A phenylalanine on a surface loop was the most distinctive residue of this site on the target, a flavodoxin-like domain-containing protein from Megasphaera. A 73-residue minibinder was varied against it, and each mutant was compared with the best design so far. All structures and binding effects described here were computed, not measured.

Target sequence: MKALVLYSSETGRTKKLAEAVLSVLPANTDFLPMEEAPESFDDYDIVFAGIWFLNLKLDEKSRSLLPRLKAKKVALFATMHRDLFSDDISKNLRQAVELLPEGVWVAGTHVVYVDESMAEIPLGVDELLDTETVKNFAENTYSRIENNPAA

Starting binder sequence: SAEAEREREAAELRARFRERFPTEEAKREYGERFARDPGLFEEPPEVILQVRERGVVTLSLYPAPGSKPRRRQ

That phenylalanine, target Phe85, lay against Leu13, Arg16 and Arg20 of the binder's first helix. The second helix covered target Ile89 and Ser90, and the second strand paired with target Thr109, Val111 and Tyr113 through backbone hydrogen bonds.

The first mutant carried R70L, in the binder's tail, where the arginine had rested on target Val97. The edit was predicted to make the binder neither tighter nor looser, and it was not kept. Leu70 found no lasting partner, which suggested that the contact with Val97 had been worth little.

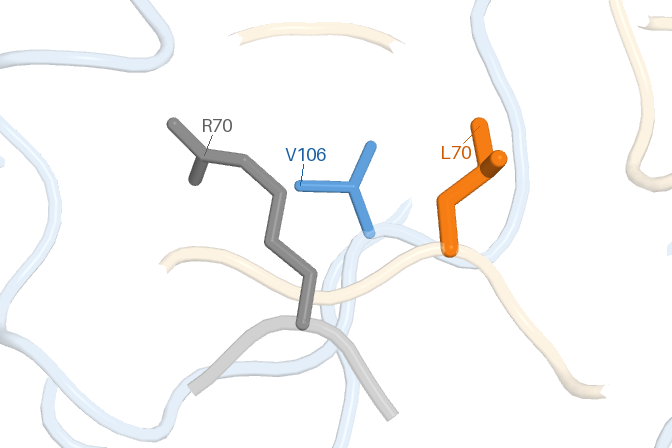
R70L is shown near target Val106, with the old side chain in gray, the new one in orange and the target in blue. Here and below, any dashes link polar atoms that lie close in one sampled model; some don't hold up in repeat predictions, and the text doesn't count them.

F41P replaced a phenylalanine in the loop after the second helix, whose ring had leaned on target Val106. With this edit, predicted recognition of the target deteriorated. The mutant could not be placed on the target reliably. Proline both removes the aromatic surface and restricts the backbone, and either change could have been responsible.

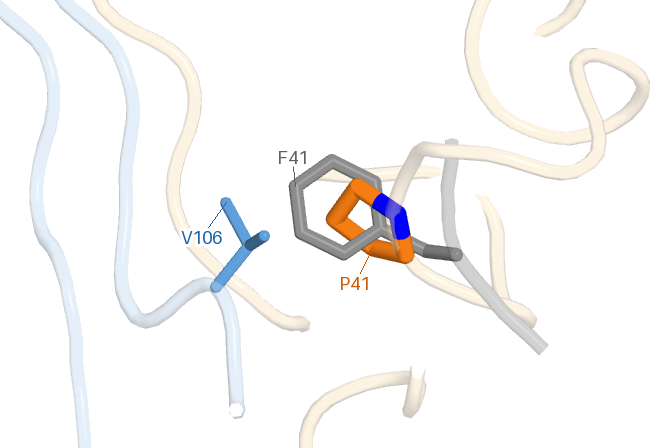
F41P is shown with target Val106.

R70W and R71N were made together in the tail, where Arg70 had touched target Val97 and Arg71 had no regular partner. The computed effect was unfavorable for binding. Trp70 lay against target Val97 and Val106 and formed a backbone hydrogen bond with the latter, while Asn71 met target Trp105. However, binder Phe41 lost Val106 and binder Arg16 lost Phe85. The tail may have displaced a more useful contact, though neither edit could be blamed alone.

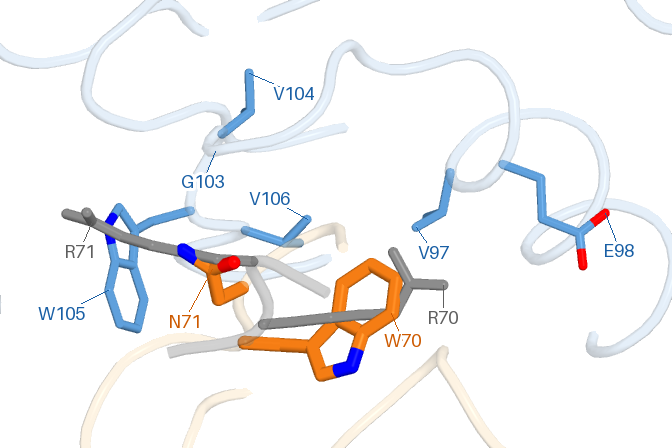
R70W and R71N are shown with target Val97, Trp105, Val106 and their neighbors.

The next mutant combined F41L, at the ring that met target Val106, with S60A, at a second-strand serine that had hydrogen-bonded to target His110. For this pair, modelled binding got much worse, and no dependable pose emerged. Leucine offers less flat surface than phenylalanine, and alanine lacks the serine's hydroxyl. Either loss, or both, may have mattered.

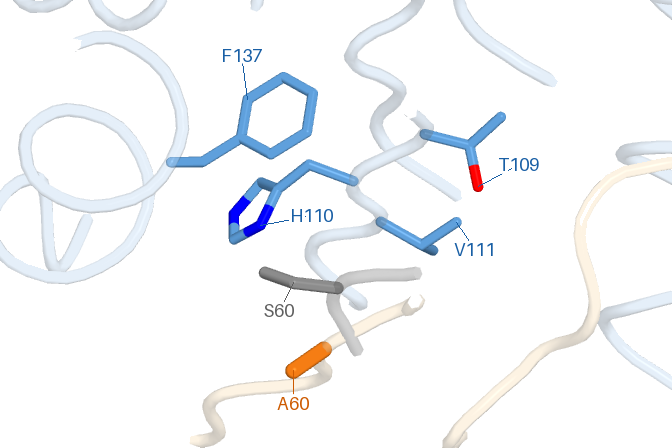
S60A is shown on the earlier design's pose, with target Thr109, His110, Val111 and Phe137.

R71K changed a tail arginine that had made no persistent contact. It likely left the binder about as tight as before, by prediction, so the starting sequence remained the best design so far. Lys71 kept the positive charge and was equally unattached, which probably explained the indifference.

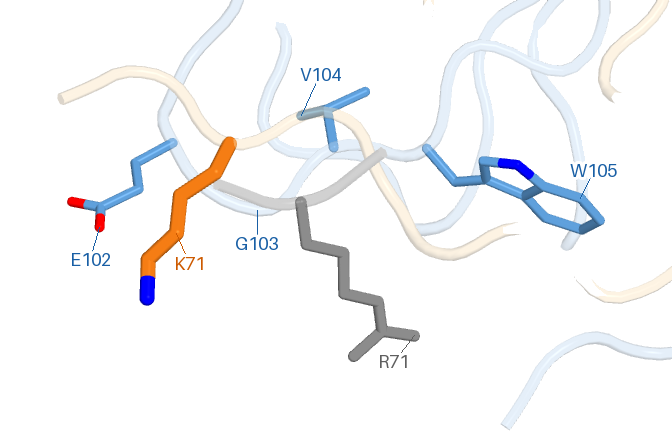
R71K is shown beside target Glu102, Gly103, Val104 and Trp105.

E9R and L13F both lay in the first helix. Glu9 had only grazed target Ser117, while Leu13 had sat against target Phe85, Asp115 and Met118. Once the two edits were made, predicted recognition improved, and both were carried forward. Arg9 hydrogen-bonded to the backbone of Ser117 and lay along target Met118 and Ile121. Phe13 kept Phe85 and Asp115 and traded Met118 for target Leu84. Elsewhere, binder Arg52 lost its salt bridge to target Glu132. The arginine's reach and the ring's fit against a hydrophobic loop were both plausible causes, and their shares could not be separated.

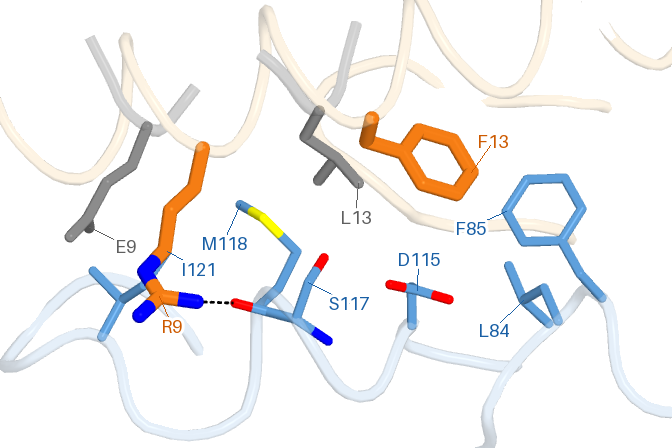
E9R and L13F are shown with target Leu84, Phe85, Asp115, Ser117, Met118 and Ile121.

Q50M and R71G followed. Gln50, in the first strand, had brushed target Thr133, and in the best design so far Arg71 now hydrogen-bonded to the backbone of target Glu98 and Leu100. The pair's predicted effect on binding was unfavorable. Met50 stayed at the fringe of Thr133, and Gly71 held on to nothing. Binder Asp37 gained bonds to target Ser90 and Arg94, and binder Pro63 reached target Trp105, apparently without compensating. A floppier, unanchored tail was one possible cause, but the methionine could not be excluded.

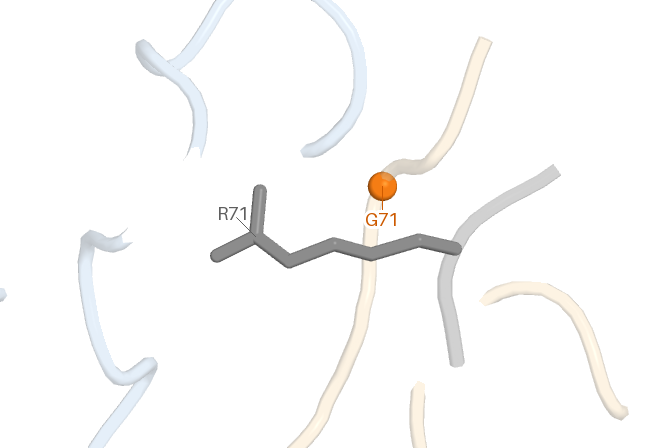
R71G is shown with no target residue near enough to be drawn.

R16Y put an aromatic ring in the first helix, where the arginine had flanked target Phe85. Here, computed binding got worse. Tyr16 did not settle on the target, binder Phe13 lost Phe85, and binder Arg9 lost its hold on Ser117 and Met118. New contacts from binder Thr58, Arg71 and Arg72 appeared at target His110, Gly103 and Glu98, respectively. The stiff ring probably fitted beside Phe85 less well than a flexible arginine and disturbed the seating of the helix.

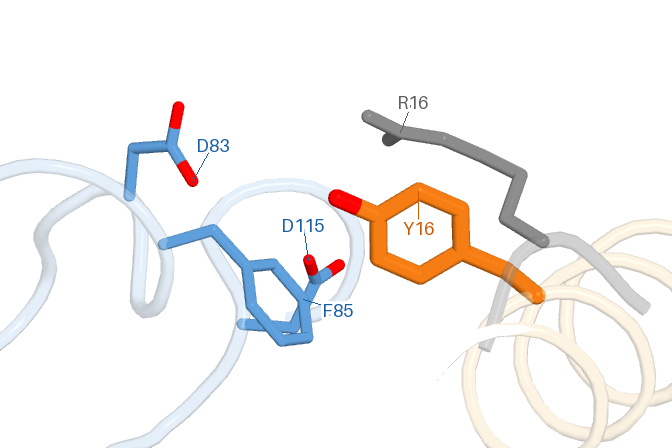
R16Y is shown with target Asp83, Phe85 and Asp115.

E46V removed a first-strand glutamate that had formed a salt bridge with target Arg144. The edit was predicted to give a tighter binder, and it joined E9R and L13F in the best design so far. Val46 itself had no stable target contact. Elsewhere, binder Arg16 formed a salt bridge with target Asp115, Arg52 regained target Glu132, and Pro63 met target Trp105. Valine favors strand conformations, so the benefit may have come indirectly, through a better-ordered binder sheet.

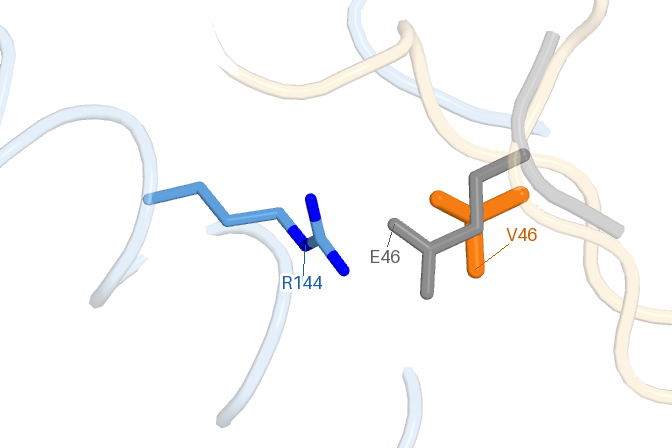
E46V is shown with target Arg144.

L59W enlarged a residue in the middle of the second strand, whose backbone had paired with target Val111. With tryptophan there, expected recognition deteriorated sharply, and the complex had no trustworthy arrangement. The indole was probably too bulky to fit while the two strands stayed within hydrogen-bonding distance.

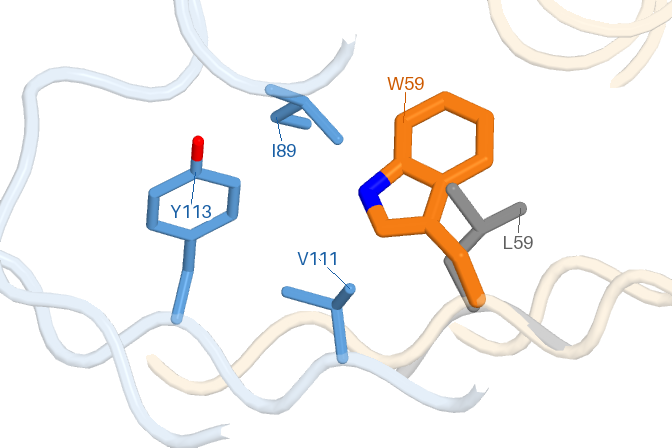
L59W is shown with target Ile89, Val111 and Tyr113.

F17W altered a first-helix phenylalanine that had rested against target Leu84. The modelled effect was strongly unfavorable for binding. Trp17 still touched Leu84. Binder Thr58 gained target Val112, while binder Arg54 and Pro63 lost target Glu127 and Trp105, respectively. These modest shifts did not explain so large a drop.

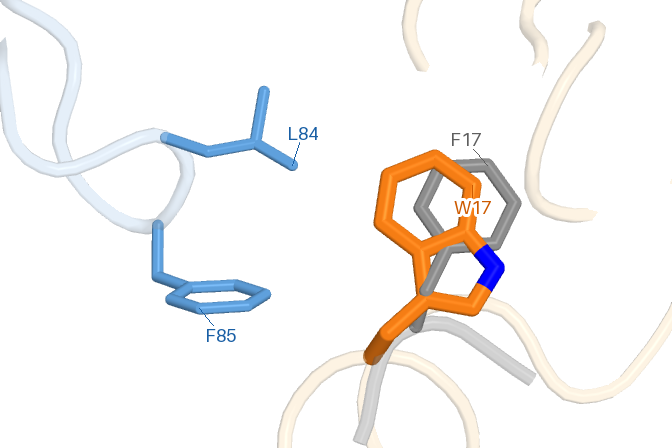
F17W is shown with target Leu84 and Phe85.

Y62W came at the end of the second strand, where the tyrosine had lain against Phe137, Asn140 and Arg144 of a target helix and hydrogen-bonded to Asn140. In this case, predicted binding got worse. Trp62 kept the same packing partners but bonded to target Thr141 instead. Binder Arg72 picked up target Glu98, and binder Arg54 lost Glu127. Tyrosine's size and the placement of its hydroxyl seemed to suit this helix face better.

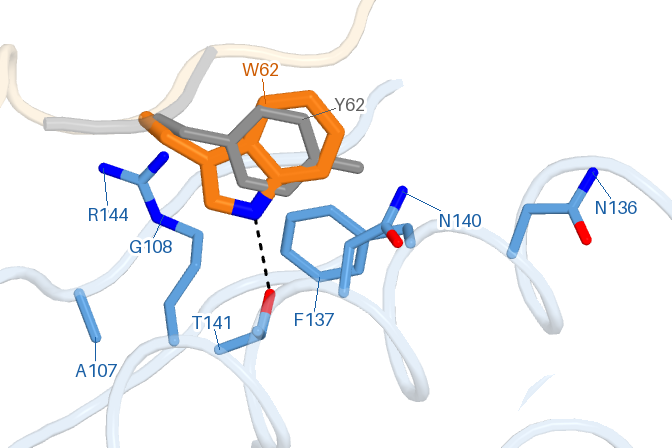
Y62W is shown with target Phe137, Asn140, Thr141, Arg144 and nearby residues.

P38A replaced a second-helix proline that had pressed against target Arg94. By prediction, it made a far tighter binder, and it was carried forward. The backbone of Ala38 hydrogen-bonded to target Ser90, and binder Phe34 reached target Tyr113. Binder Phe17 and Phe21 shifted from Leu84 to Phe85, while Arg16 gave up its salt bridge to Asp115. Unlike proline, alanine has a backbone amide hydrogen and sits comfortably in a helix, which may have allowed both the new bond and the resettling of the aromatic side chains.

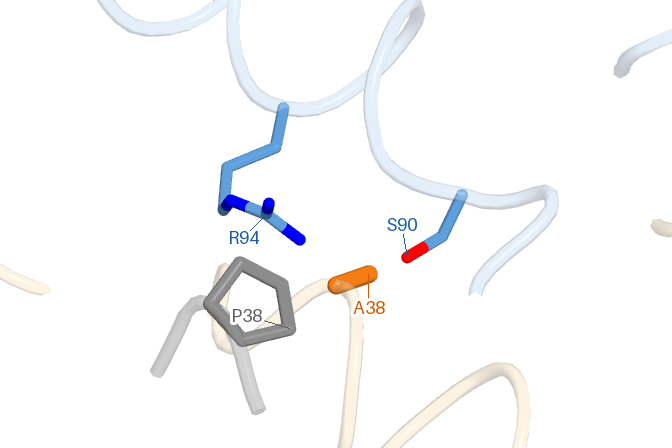
P38A is shown with target Ser90 and Arg94.

L40E and L61A changed two leucines at once. Leu40, in the loop after the second helix, had covered target Leu93 and Val97, and Leu61 had paired through its backbone with target Thr109. The computed effect on binding was heavily unfavorable. Ala61 preserved the strand pairing, but Glu40 came away from the target. Binder Phe34 lost Ser90 and Tyr113, and Asp37 drew back from target Asp88. Binder Arg16 formed salt bridges with target Asp83 and Asp115, and Phe17 touched Leu84 again. A charge facing a hydrophobic patch was a likely cost, although the lost bulk at position 61 could also have contributed.

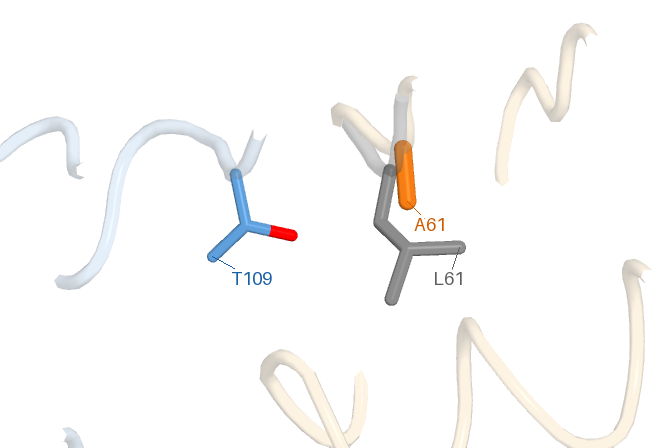
L61A is shown with target Thr109.

D37Q neutralized a second-helix aspartate that had sat against the like-charged target Asp88, with its backbone bonded to target Arg94. For this edit, predicted recognition continued essentially unaltered, and the aspartate was retained. Gln37 kept both contacts and added a hydrogen bond to target Asp87. The repulsion removed and the bond gained may both have been weak, as is common where water can reach.

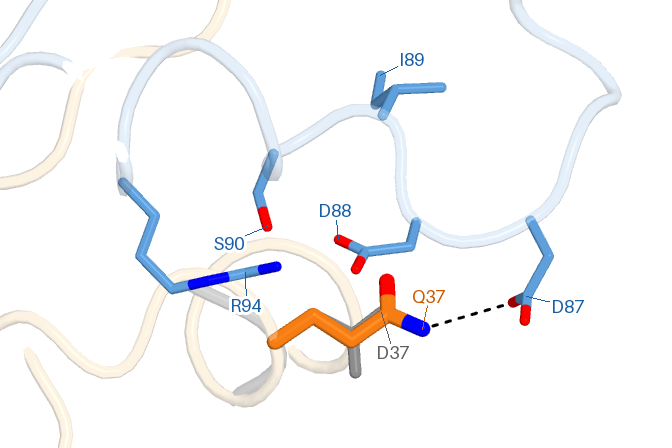
D37Q is shown with target Asp87, Asp88, Ile89, Ser90 and Arg94.

R72I changed a tail arginine that had lain along target Glu98 and Leu100 and hydrogen-bonded to their backbones. With isoleucine there, modelled binding got worse. Ile72 nestled among target Leu100, Pro101, Glu102, Val104 and Val106, with backbone bonds to Gly103 and Val104. Across the interface, binder Phe13, Arg16 and Phe17 all lost Phe85, as Arg16 turned to Asp115 and Phe17 and Phe21 met Leu84. The tail's new grip seemed to come at the expense of more valuable packing around Phe85.

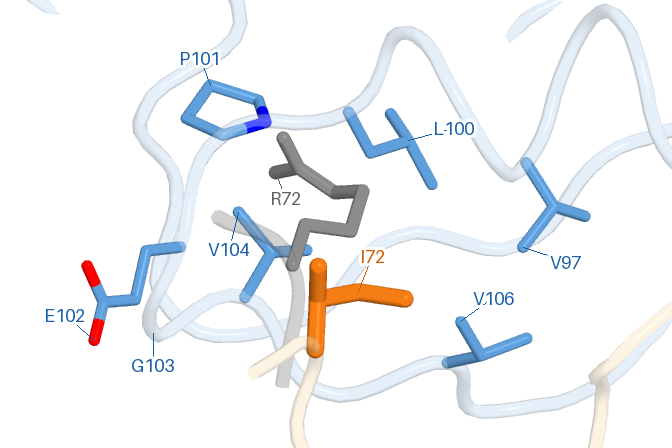
R72I is shown with target Val97, Leu100 through Val104, and Val106.

F34Y added a hydroxyl to a second-helix ring that had contacted target Ile89, Ser90, Leu93 and Tyr113. The mutant was predicted to be neither tighter nor looser than the best design so far, and it was not adopted. Tyr34 gained a hydrogen bond to Tyr113 and lost touch with Leu93, changes that may have roughly cancelled.

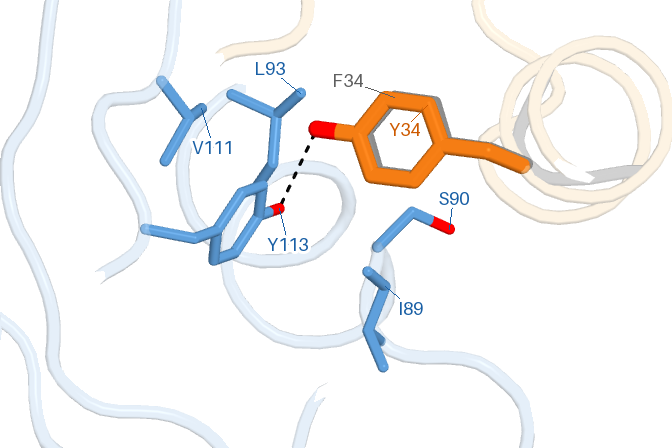
F34Y is shown with target Ile89, Ser90, Leu93, Val111 and Tyr113.

The best design overall carried E9R, L13F, P38A and E46V. It ranked far above the start in predicted binding, and its interface was modelled with confidence.

Final binder sequence: SAEAERERRAAEFRARFRERFPTEEAKREYGERFARDAGLFEEPPVVILQVRERGVVTLSLYPAPGSKPRRRQ

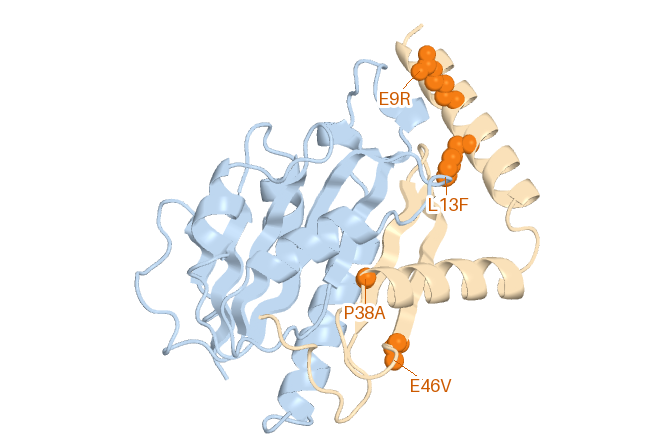
The whole final complex is shown with the target in pale blue, the binder in pale orange and the side chains that differ from the start as orange spheres.

Taken together, the predictions favored a binder that paired a strand with target Thr109 to Tyr113 and surrounded target Phe85 with Phe13, Phe17, Phe21 and the long side chains of Arg16 and Arg20. Arg9, introduced with Phe13, extended that surface toward target Ser117 and Ile121. Along the binder's pairing strand, they preferred leucine at 59 and tyrosine at 62, with Ser60 bonded to target His110. They also favored alanine over proline at binder position 38, valine over glutamate at 46, and arginine over isoleucine at 72, with hydrophobic Leu40 and Phe41 facing target Leu93, Val97 and Val106. Binder positions 34, 37, 70 and 71 each tolerated a substitution without gain. The predictions argued against tryptophan at 17, 59 or 62, tyrosine at 16, proline at 41 and probably a negative charge at 40, and against extra tail contacts that came with a loss of packing on target Phe85.